# Side-chain chemistry at the interface of a minibinder and a bacterial PIN domain

The target was a bacterial PIN domain-containing protein, and the binder was a helical miniprotein of 81 residues.

Target sequence: MGKKEKTLKTVVLDTNILVSALLFRGELSGIVDLWKKRKFIPLLSKETFEEFRAVLEYPKFSLTVEDIRVIIEEEVLPFFDIVDITDEIRGVCRDADDDKFISSAESASADLIVTGDMDLLDIGHYKSVKIISASAFLKMFPDG

Starting binder sequence: NPNRPKSKAERLLIREVRELQRHLRRVAAAGFRPGDVRRAQRAVQNVRHKVEIARDLGRVPEAQVRRFRRQLDRIDRRLAQ

In silico complex, binder last:
Amino acid sequence: MGKKEKTLKTVVLDTNILVSALLFRGELSGIVDLWKKRKFIPLLSKETFEEFRAVLEYPKFSLTVEDIRVIIEEEVLPFFDIVDITDEIRGVCRDADDDKFISSAESASADLIVTGDMDLLDIGHYKSVKIISASAFLKMFPDG
Amino acid sequence: NPNRPKSKAERLLIREVRELQRHLRRVAAAGFRPGDVRRAQRAVQNVRHKVEIARDLGRVPEAQVRRFRRQLDRIDRRLAQ
Repeated sequence: MGKKEKTLKTVVLDTNILVSALLFRGELSGIVDLWKKRKFIPLLSKETFEEFRAVLEYPKFSLTVEDIRVIIEEEVLPFFDIVDITDEIRGVCRDADDDKFISSAESASADLIVTGDMDLLDIGHYKSVKIISASAFLKMFPDG
Repeated sequence: NPNRPKSKAERLLIREVRELQRHLRRVAAAGFRPGDVRRAQRAVQNVRHKVEIARDLGRVPEAQVRRFRRQLDRIDRRLAQ
């Protein structure tokens, strides 16, 4: 009698992908459309959210406090899961600041990390978490 | 933002999160459906994080409060099954 739901992919987007998708018109803005259509579940941890928020505050983006509040309230909070890092991963990435993406994905048992960072892409995977480019990710959704 | 007045809806939401967390701790201690209880605890923690983020932005909008309350209700109903 009970009907099983399809299991959506859970995805960690690196900060540059997330900011680019939200702030600029281009192919990456298609990623926002996908999460708003609930085609996958995007993830943040407290640590990756703080980095994302800090990048939105960079003067070059010319965003007001109100602009940032609207982005977070309308594009992020309704769609993202905010997870705890329970298994801190260290020494995996060449840049130690990037270990938090691995830690977030592992702690949430995420399916994917999506990144443009060649150091992360060169890792390829960490346990069951695959690390792929934004273009490879978008190809998973040919009908949009 | 310790000096910002909280709305009534925001105060009730925070209370509901805390009450459900306490309830889930009691149910967990009783050994009831441990996998389902762990999933519920993670779901409530997700809501708590979102409330904390929204409060740090200066307010929790009424529409967002309603969305969070629906999520809590769904968690509670699934556990009751």

The site on the target combined nonpolar helical residues (F49, I72 and L77), charged helical residues (including K46, R53, R69, E73 and E74), and a strand running from D81 to V83, flanked by the loop residues F80 and D84. The starting binder met this surface with its second helix, through N46, H49, K50, I53, D56 and L57.

All structures and binding effects described here were model predictions, and experiments might show something different. Each candidate carried one or more swaps and was compared with the parent, the best design up to that point.

## 1. D56N

D56N made no appreciable difference to predicted binding, and the parent was retained. In the binder's second helix, D56 had formed a salt bridge with target R53, whereas the neutral asparagine found no lasting partner. The ion pair apparently contributed little, perhaps because water competes well for exposed charges.

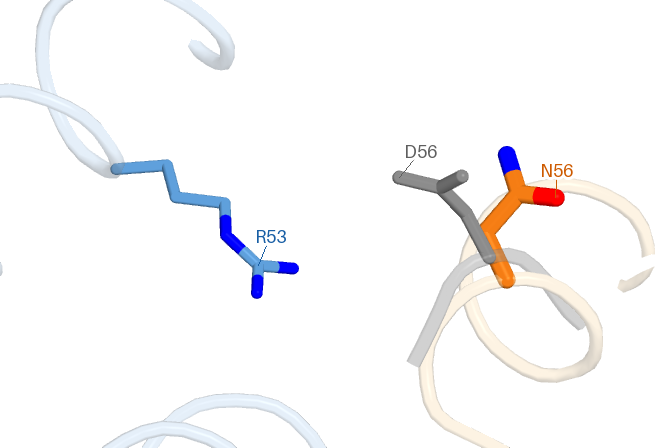
D56N beside target R53, with the old side chain in gray, the new one in orange and the target in blue. Dashes in these pictures mark polar contacts in a single prediction; the text follows the consensus of the predictions, so the two can differ.

## 2. H49M/L57Q

The calculation disfavored H49M/L57Q. Binder H49 had rested against target I82 and hydrogen-bonded to D84; methionine kept only the contact with I82. Further along the second helix, glutamine lay against target R69 and I72 as leucine had, and added a hydrogen bond to R53. Either the lost bond to D84 or the greater polarity at position 57 could have been responsible.

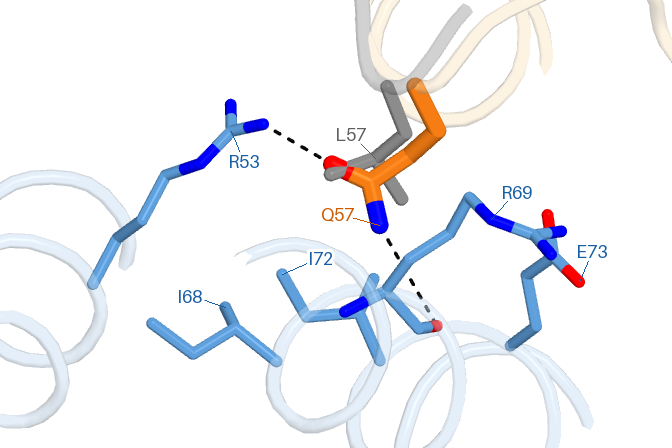
L57Q among target R53, I68, R69, I72 and E73.

## 3. L57K

L57K was predicted to diminish binding sharply. Binder L57 had been seated against target R69 and I72, but with lysine the complex could not be modelled reliably. A positive charge near target R53 and R69 would plausibly be repelled, and lysine offers I72 a less compact nonpolar surface.

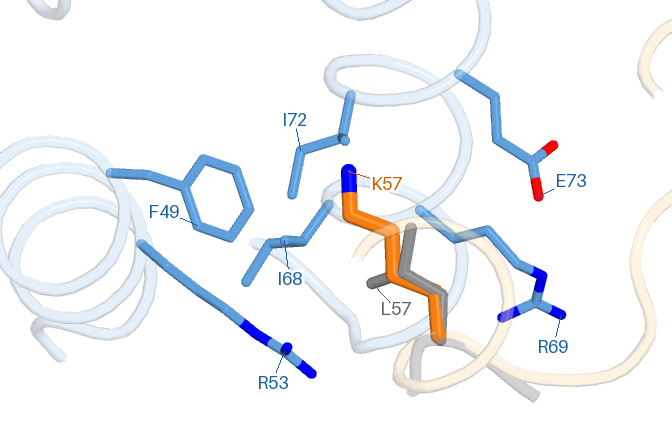
L57K laid onto the parent's pose, with target F49, R53, R69, I72 and E73.

## 4. I53V

Predicted binding was diminished by I53V. Binder I53, in the second helix, touched target F49 and L77, and valine still reached both. The contacts therefore did not explain the loss, although a side chain shorter by one carbon may have filled this hydrophobic patch less completely.

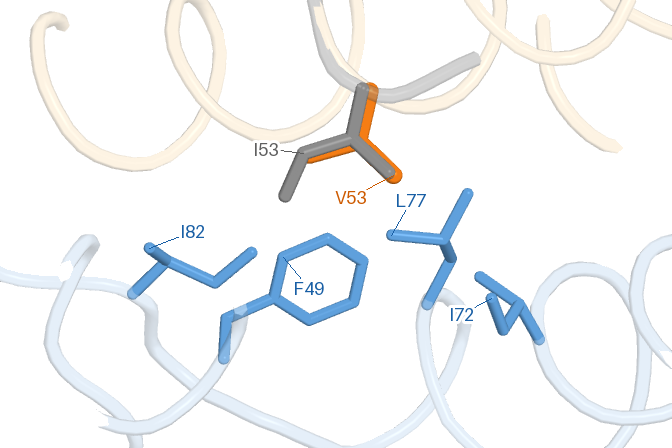
I53V with target F49, I72, L77 and I82.

## 5. K50M/Q64M

K50M/Q64M was strongly disfavored by the calculation, which found no dependable binding arrangement. Binder K50 had lain along target L77 and I82 while hydrogen-bonding to the backbone of L77 and F80. Binder Q64, in the third helix, had only grazed target E73 and L77. Methionine cannot replace lysine's amino group as a donor to backbone carbonyls, so K50M was the likelier cause, though the swaps were not separated.

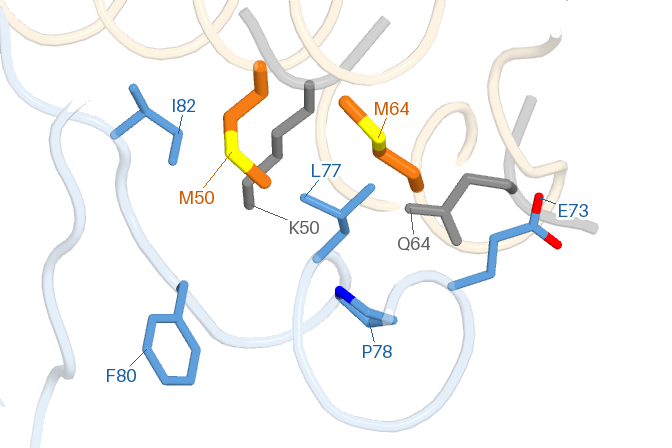
K50M/Q64M with target E73, L77, P78, F80 and I82.

## 6. L57T

The swap L57T was predicted to diminish binding. Threonine retained leucine's contacts with target R69 and I72, so no missing partner accounted for the result. Being smaller, more polar and less suited to a helix, it probably made a poorer version of the same contact.

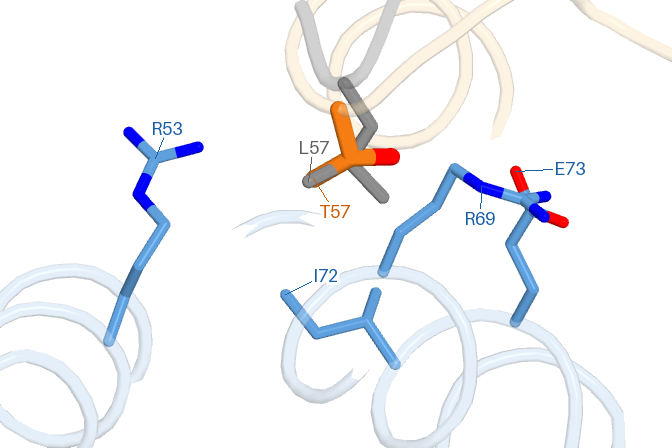
L57T with target R53, R69, I72 and E73.

## 7. N46S

With N46S, predicted binding stayed about level, and the swap was not adopted. Binder N46 had touched and hydrogen-bonded to target D81, and had also bonded to the backbone of I82. Serine kept only the backbone bond, suggesting that the interaction with D81 was dispensable.

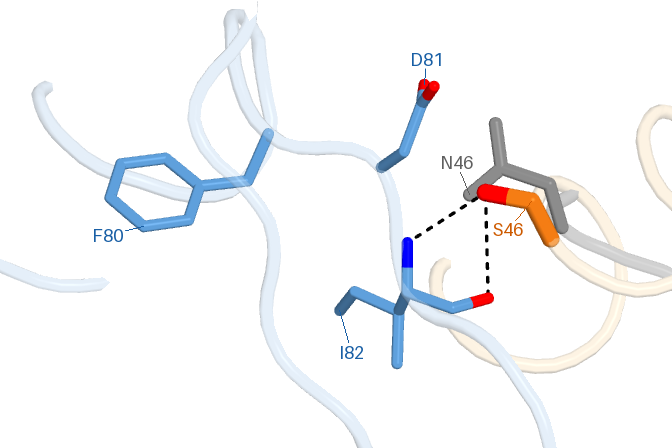
N46S beside target F80, D81 and I82.

## 8. L57P/P61N

The calculation heavily disfavored L57P/P61N and gave no trustworthy placement for the binder. L57 had covered target R69 and I72, while P61, in a binder loop, had only brushed target E73. Proline lacks the amide hydrogen needed within a helix and may have distorted this end of the second helix. The loss of the loop's own rigid proline could also have contributed.

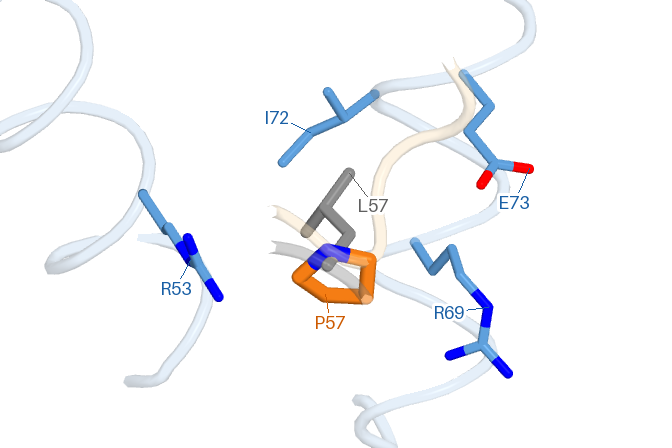
L57P laid onto the parent's pose, with target R53, R69, I72 and E73.

## 9. K50Y/L57M

A large drop in predicted binding followed K50Y/L57M, again without a reliable model of the complex. Tyrosine would struggle to reproduce the bonds from binder K50 to the backbone of target L77 and F80, and methionine replaced the branched leucine against target R69 and I72 with a more flexible chain. Neither swap could be blamed alone, but both candidates lacking K50 had fared very poorly.

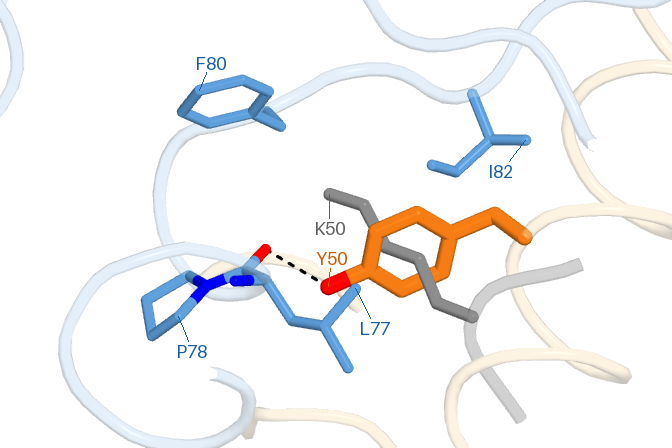
K50Y with target L77, P78, F80 and I82.

## 10. L57Q

On its own, L57Q was strongly disfavored by the calculation. The leucine's contacts with target R69 and I72 gave way to an uncertain binding arrangement, consistent with a preference for a nonpolar residue here. The same swap had been less damaging alongside H49M in candidate 2. The contacts did not explain that difference, so the direction of the effect was more convincing than its size.

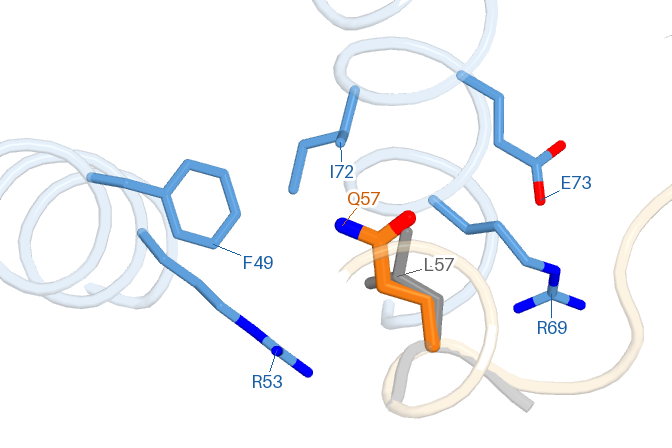
L57Q laid onto the parent's pose, with target F49, R53, R69, I72 and E73.

## 11. H49N

H49N was predicted to boost binding, and this candidate became the parent. Asparagine preserved the histidine's contact with target I82 and its hydrogen bond to D84. It also touched and hydrogen-bonded to target K46 and formed a bond with the backbone of I82. A compact amide, able both to donate and to accept hydrogen bonds, seemed to fit the polar groups along this strand better than the ring had.

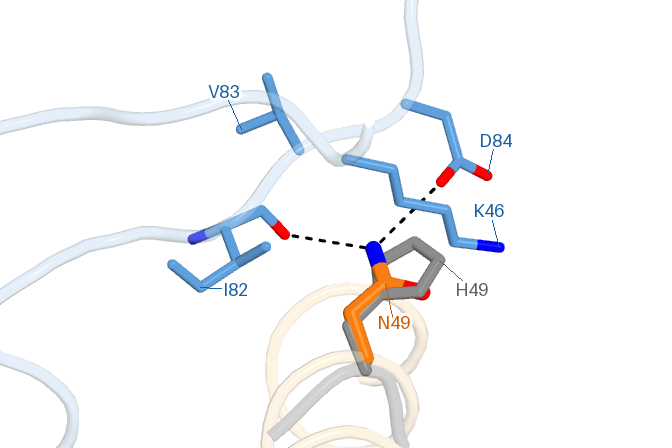
H49N with target K46, I82, V83 and D84.

## 12. L57E

The calculation disfavored L57E relative to the new parent. Glutamate touched target I72 and R53, formed a salt bridge with R53 and made a backbone-mediated hydrogen bond with R69. However, the leucine's packing against R69 was lost, as was a contact between binder R67 and target P78. Even a complementary charge apparently could not make up for leucine's nonpolar fit.

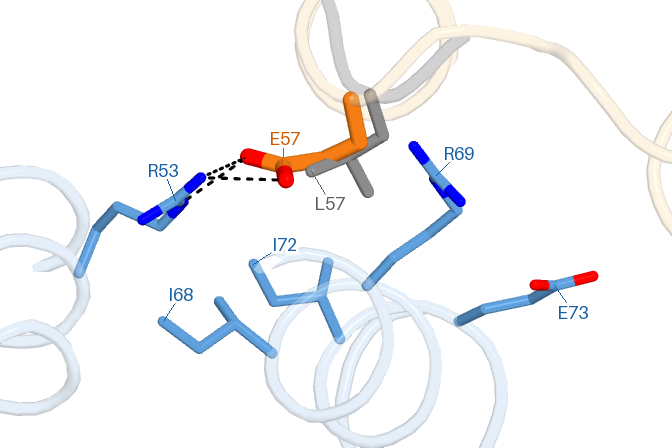
L57E among target R53, I68, R69, I72 and E73.

## 13. Q45D/Q64K

Q45D/Q64K left predicted binding essentially unchanged and was not carried forward. Binder Q45 had rested against target D84, where aspartate now brought like charges together. In the third helix, K64 turned a glancing contact into a salt bridge with target E73. Binder R48 also paired with target D84, but approached the positive target K46. Meanwhile, binder N46 lost its bond to target D81, and binder P61 and R67 left target E73 and P78, respectively. Gains and losses may have cancelled.

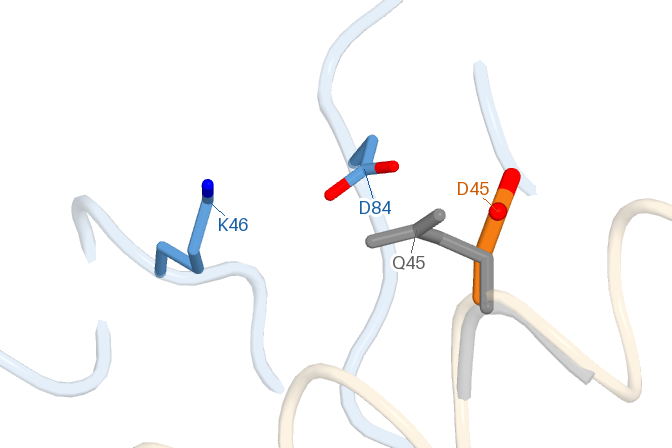
Q45D near target K46 and D84.

## 14. I53P/R59Y

I53P/R59Y was predicted to diminish binding severely, and the binder shifted on the target. In this parent, binder I53 reached target F49, L77 and I82, of which proline kept only F49. The loop residue R59 had scarcely met target E73, whereas tyrosine lay against R69, I72 and E73. Binder L57, P61 and R67 lost their contacts with target R69, E73 and P78, respectively. A proline disrupting the main binding helix was a plausible cause, although the tyrosine may also have displaced the binder.

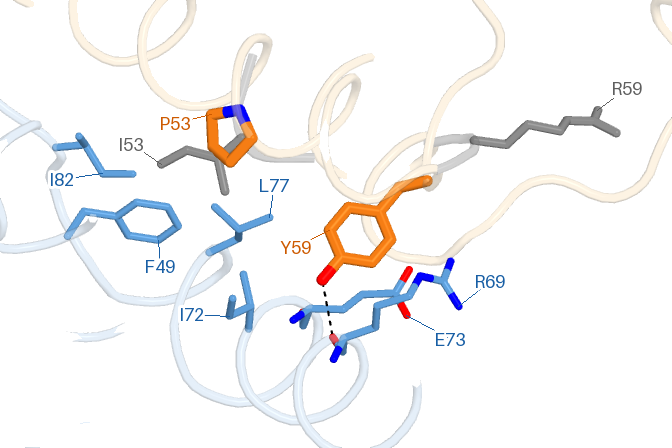
I53P/R59Y with target F49, R69, I72, E73, L77 and I82.

## 15. V17T/N49H

V17T/N49H was disfavored by the calculation. Position 17, in the binder's first helix, had no persistent target contact with either residue. Restoring histidine at position 49 kept the contacts with target I82 and D84 but gave up those with K46 and the I82 backbone. Binder Q45 gained a hydrogen bond to target D84, while binder I53 and P61 drew away from target I82 and E73. The result agreed with candidate 11, although an effect of V17T could not be excluded.

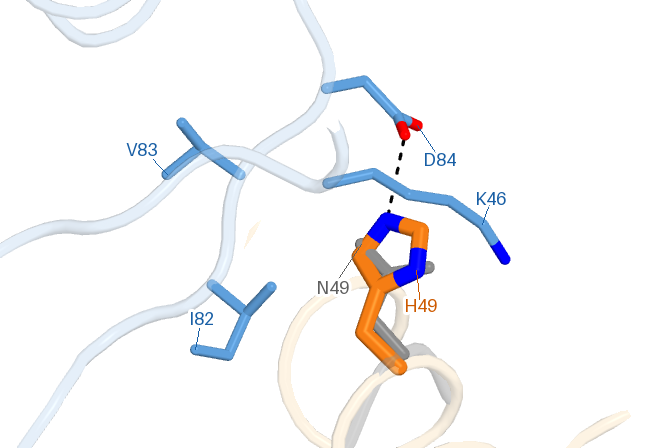
N49H with target K46, I82, V83 and D84.

## 16. I53L

Binding was predicted to diminish with I53L. Leucine still touched target F49 and I82 but no longer met L77, and a new salt bridge between binder E52 and target K46 did not compensate. Since valine had also been disfavored, this patch seemed to need both the size and the branching pattern of isoleucine.

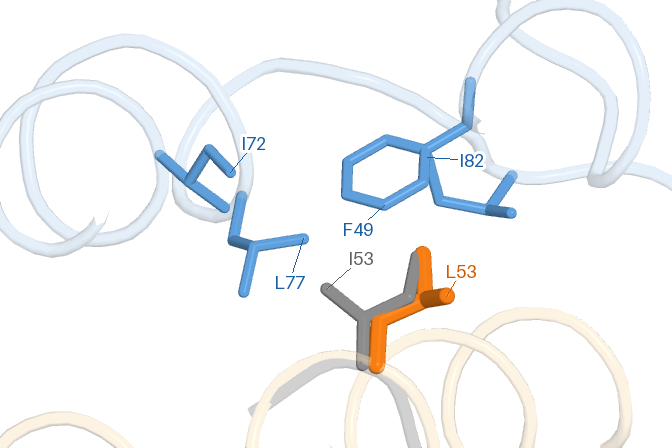
I53L with target F49, I72, L77 and I82.

## 17. H23Q/N49Y

The calculation disfavored H23Q/N49Y. Position 23, in the binder's first helix, made no steady contact with the target before or after. Tyrosine at position 49 spread over target I82, V83 and D84 and bonded to D84, but lacked the asparagine's bonds to K46 and the I82 backbone. Binder N46 also lost its bond to target D81, and binder I53 and R67 parted from target I82 and P78. The bulky ring may have held the helix away from the strand, though its effect was not isolated.

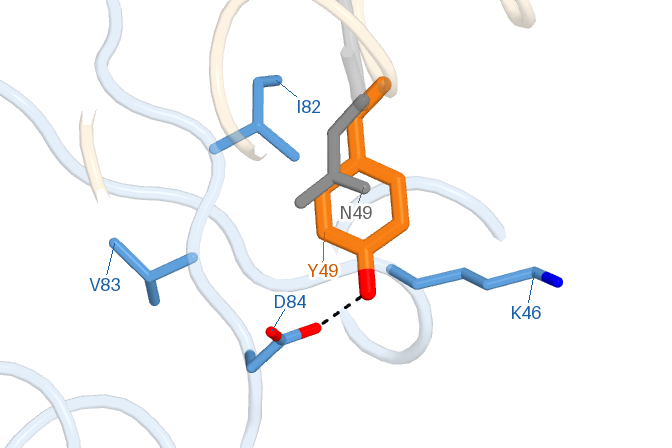
N49Y with target K46, I82, V83 and D84.

## 18. N3G/E16M

N3G/E16M was predicted to boost binding greatly, and both swaps were kept. Neither position 3, in the binder's N-terminal loop, nor position 16, in its first helix, held a steady target contact before or after. Instead, binder K8 came to lie against target E73 and E74, with a backbone-mediated hydrogen bond to E73. Binder N46 released target D81, and binder P61 left target E73. The effect was presumably indirect: a more flexible terminus, or the removal of a negative charge, may have let the first helix settle against this acidic surface. Neither swap could be credited individually.

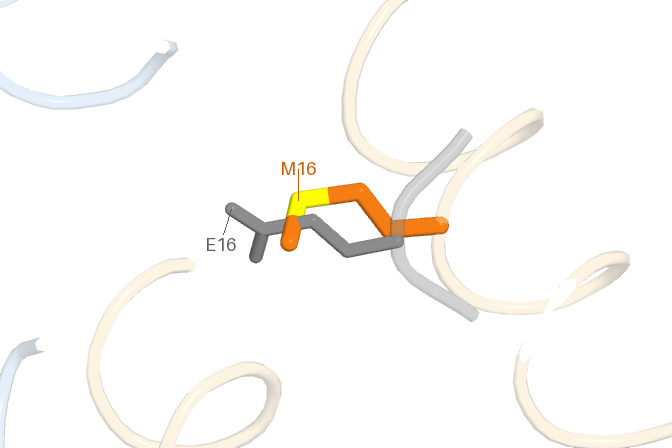
E16M with the old binder laid onto the new pose, and no target residue close enough to be drawn.

## The final design and the preferences of the site

The best design overall was candidate 18, which carried N3G/E16M/H49N. The calculation favored it by a wide margin over the starting binder and modelled its interface with confidence.

Final binder sequence: NPGRPKSKAERLLIRMVRELQRHLRRVAAAGFRPGDVRRAQRAVQNVRNKVEIARDLGRVPEAQVRRFRRQLDRIDRRLAQ

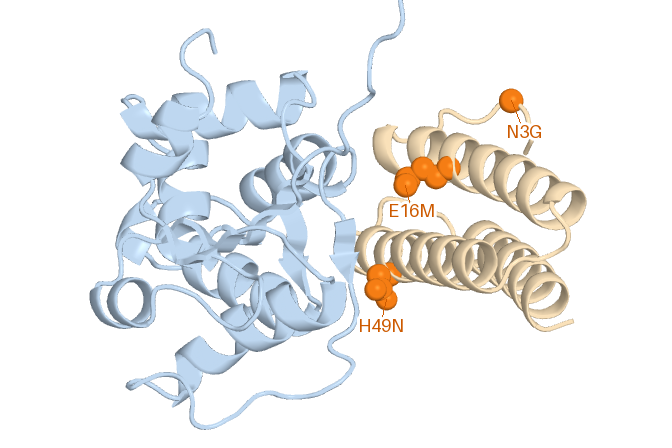
The final complex, with the target in pale blue, the binder in pale orange and the side chains that differ from the start as orange spheres.

The predictions favored an interface built on the binder's second helix. Position 53 was best served by isoleucine against target F49, L77 and I82, and position 57 by leucine against target R69 and I72. Lysine at position 50 appeared important for bonding to the backbone of target L77 and F80, although it was only ever replaced in paired swaps. Position 49 favored a small amide that could bond to both target D84 and the I82 backbone, while position 46 accepted either asparagine or serine.

The final model extended this core with binder K8 and A9 against target E73, binder L12 against target L77 and P78, and salt bridges from binder K8 to target E74 and from binder R59 to target E66 and E73. These added contacts were not tested individually.

The predictions argued against polar or charged residues at position 57, valine or leucine at position 53, rings at position 49, replacement of K50, and proline within the binding helix. On the whole, they favored close nonpolar fit and hydrogen bonds to the target's backbone over salt bridges to target R53.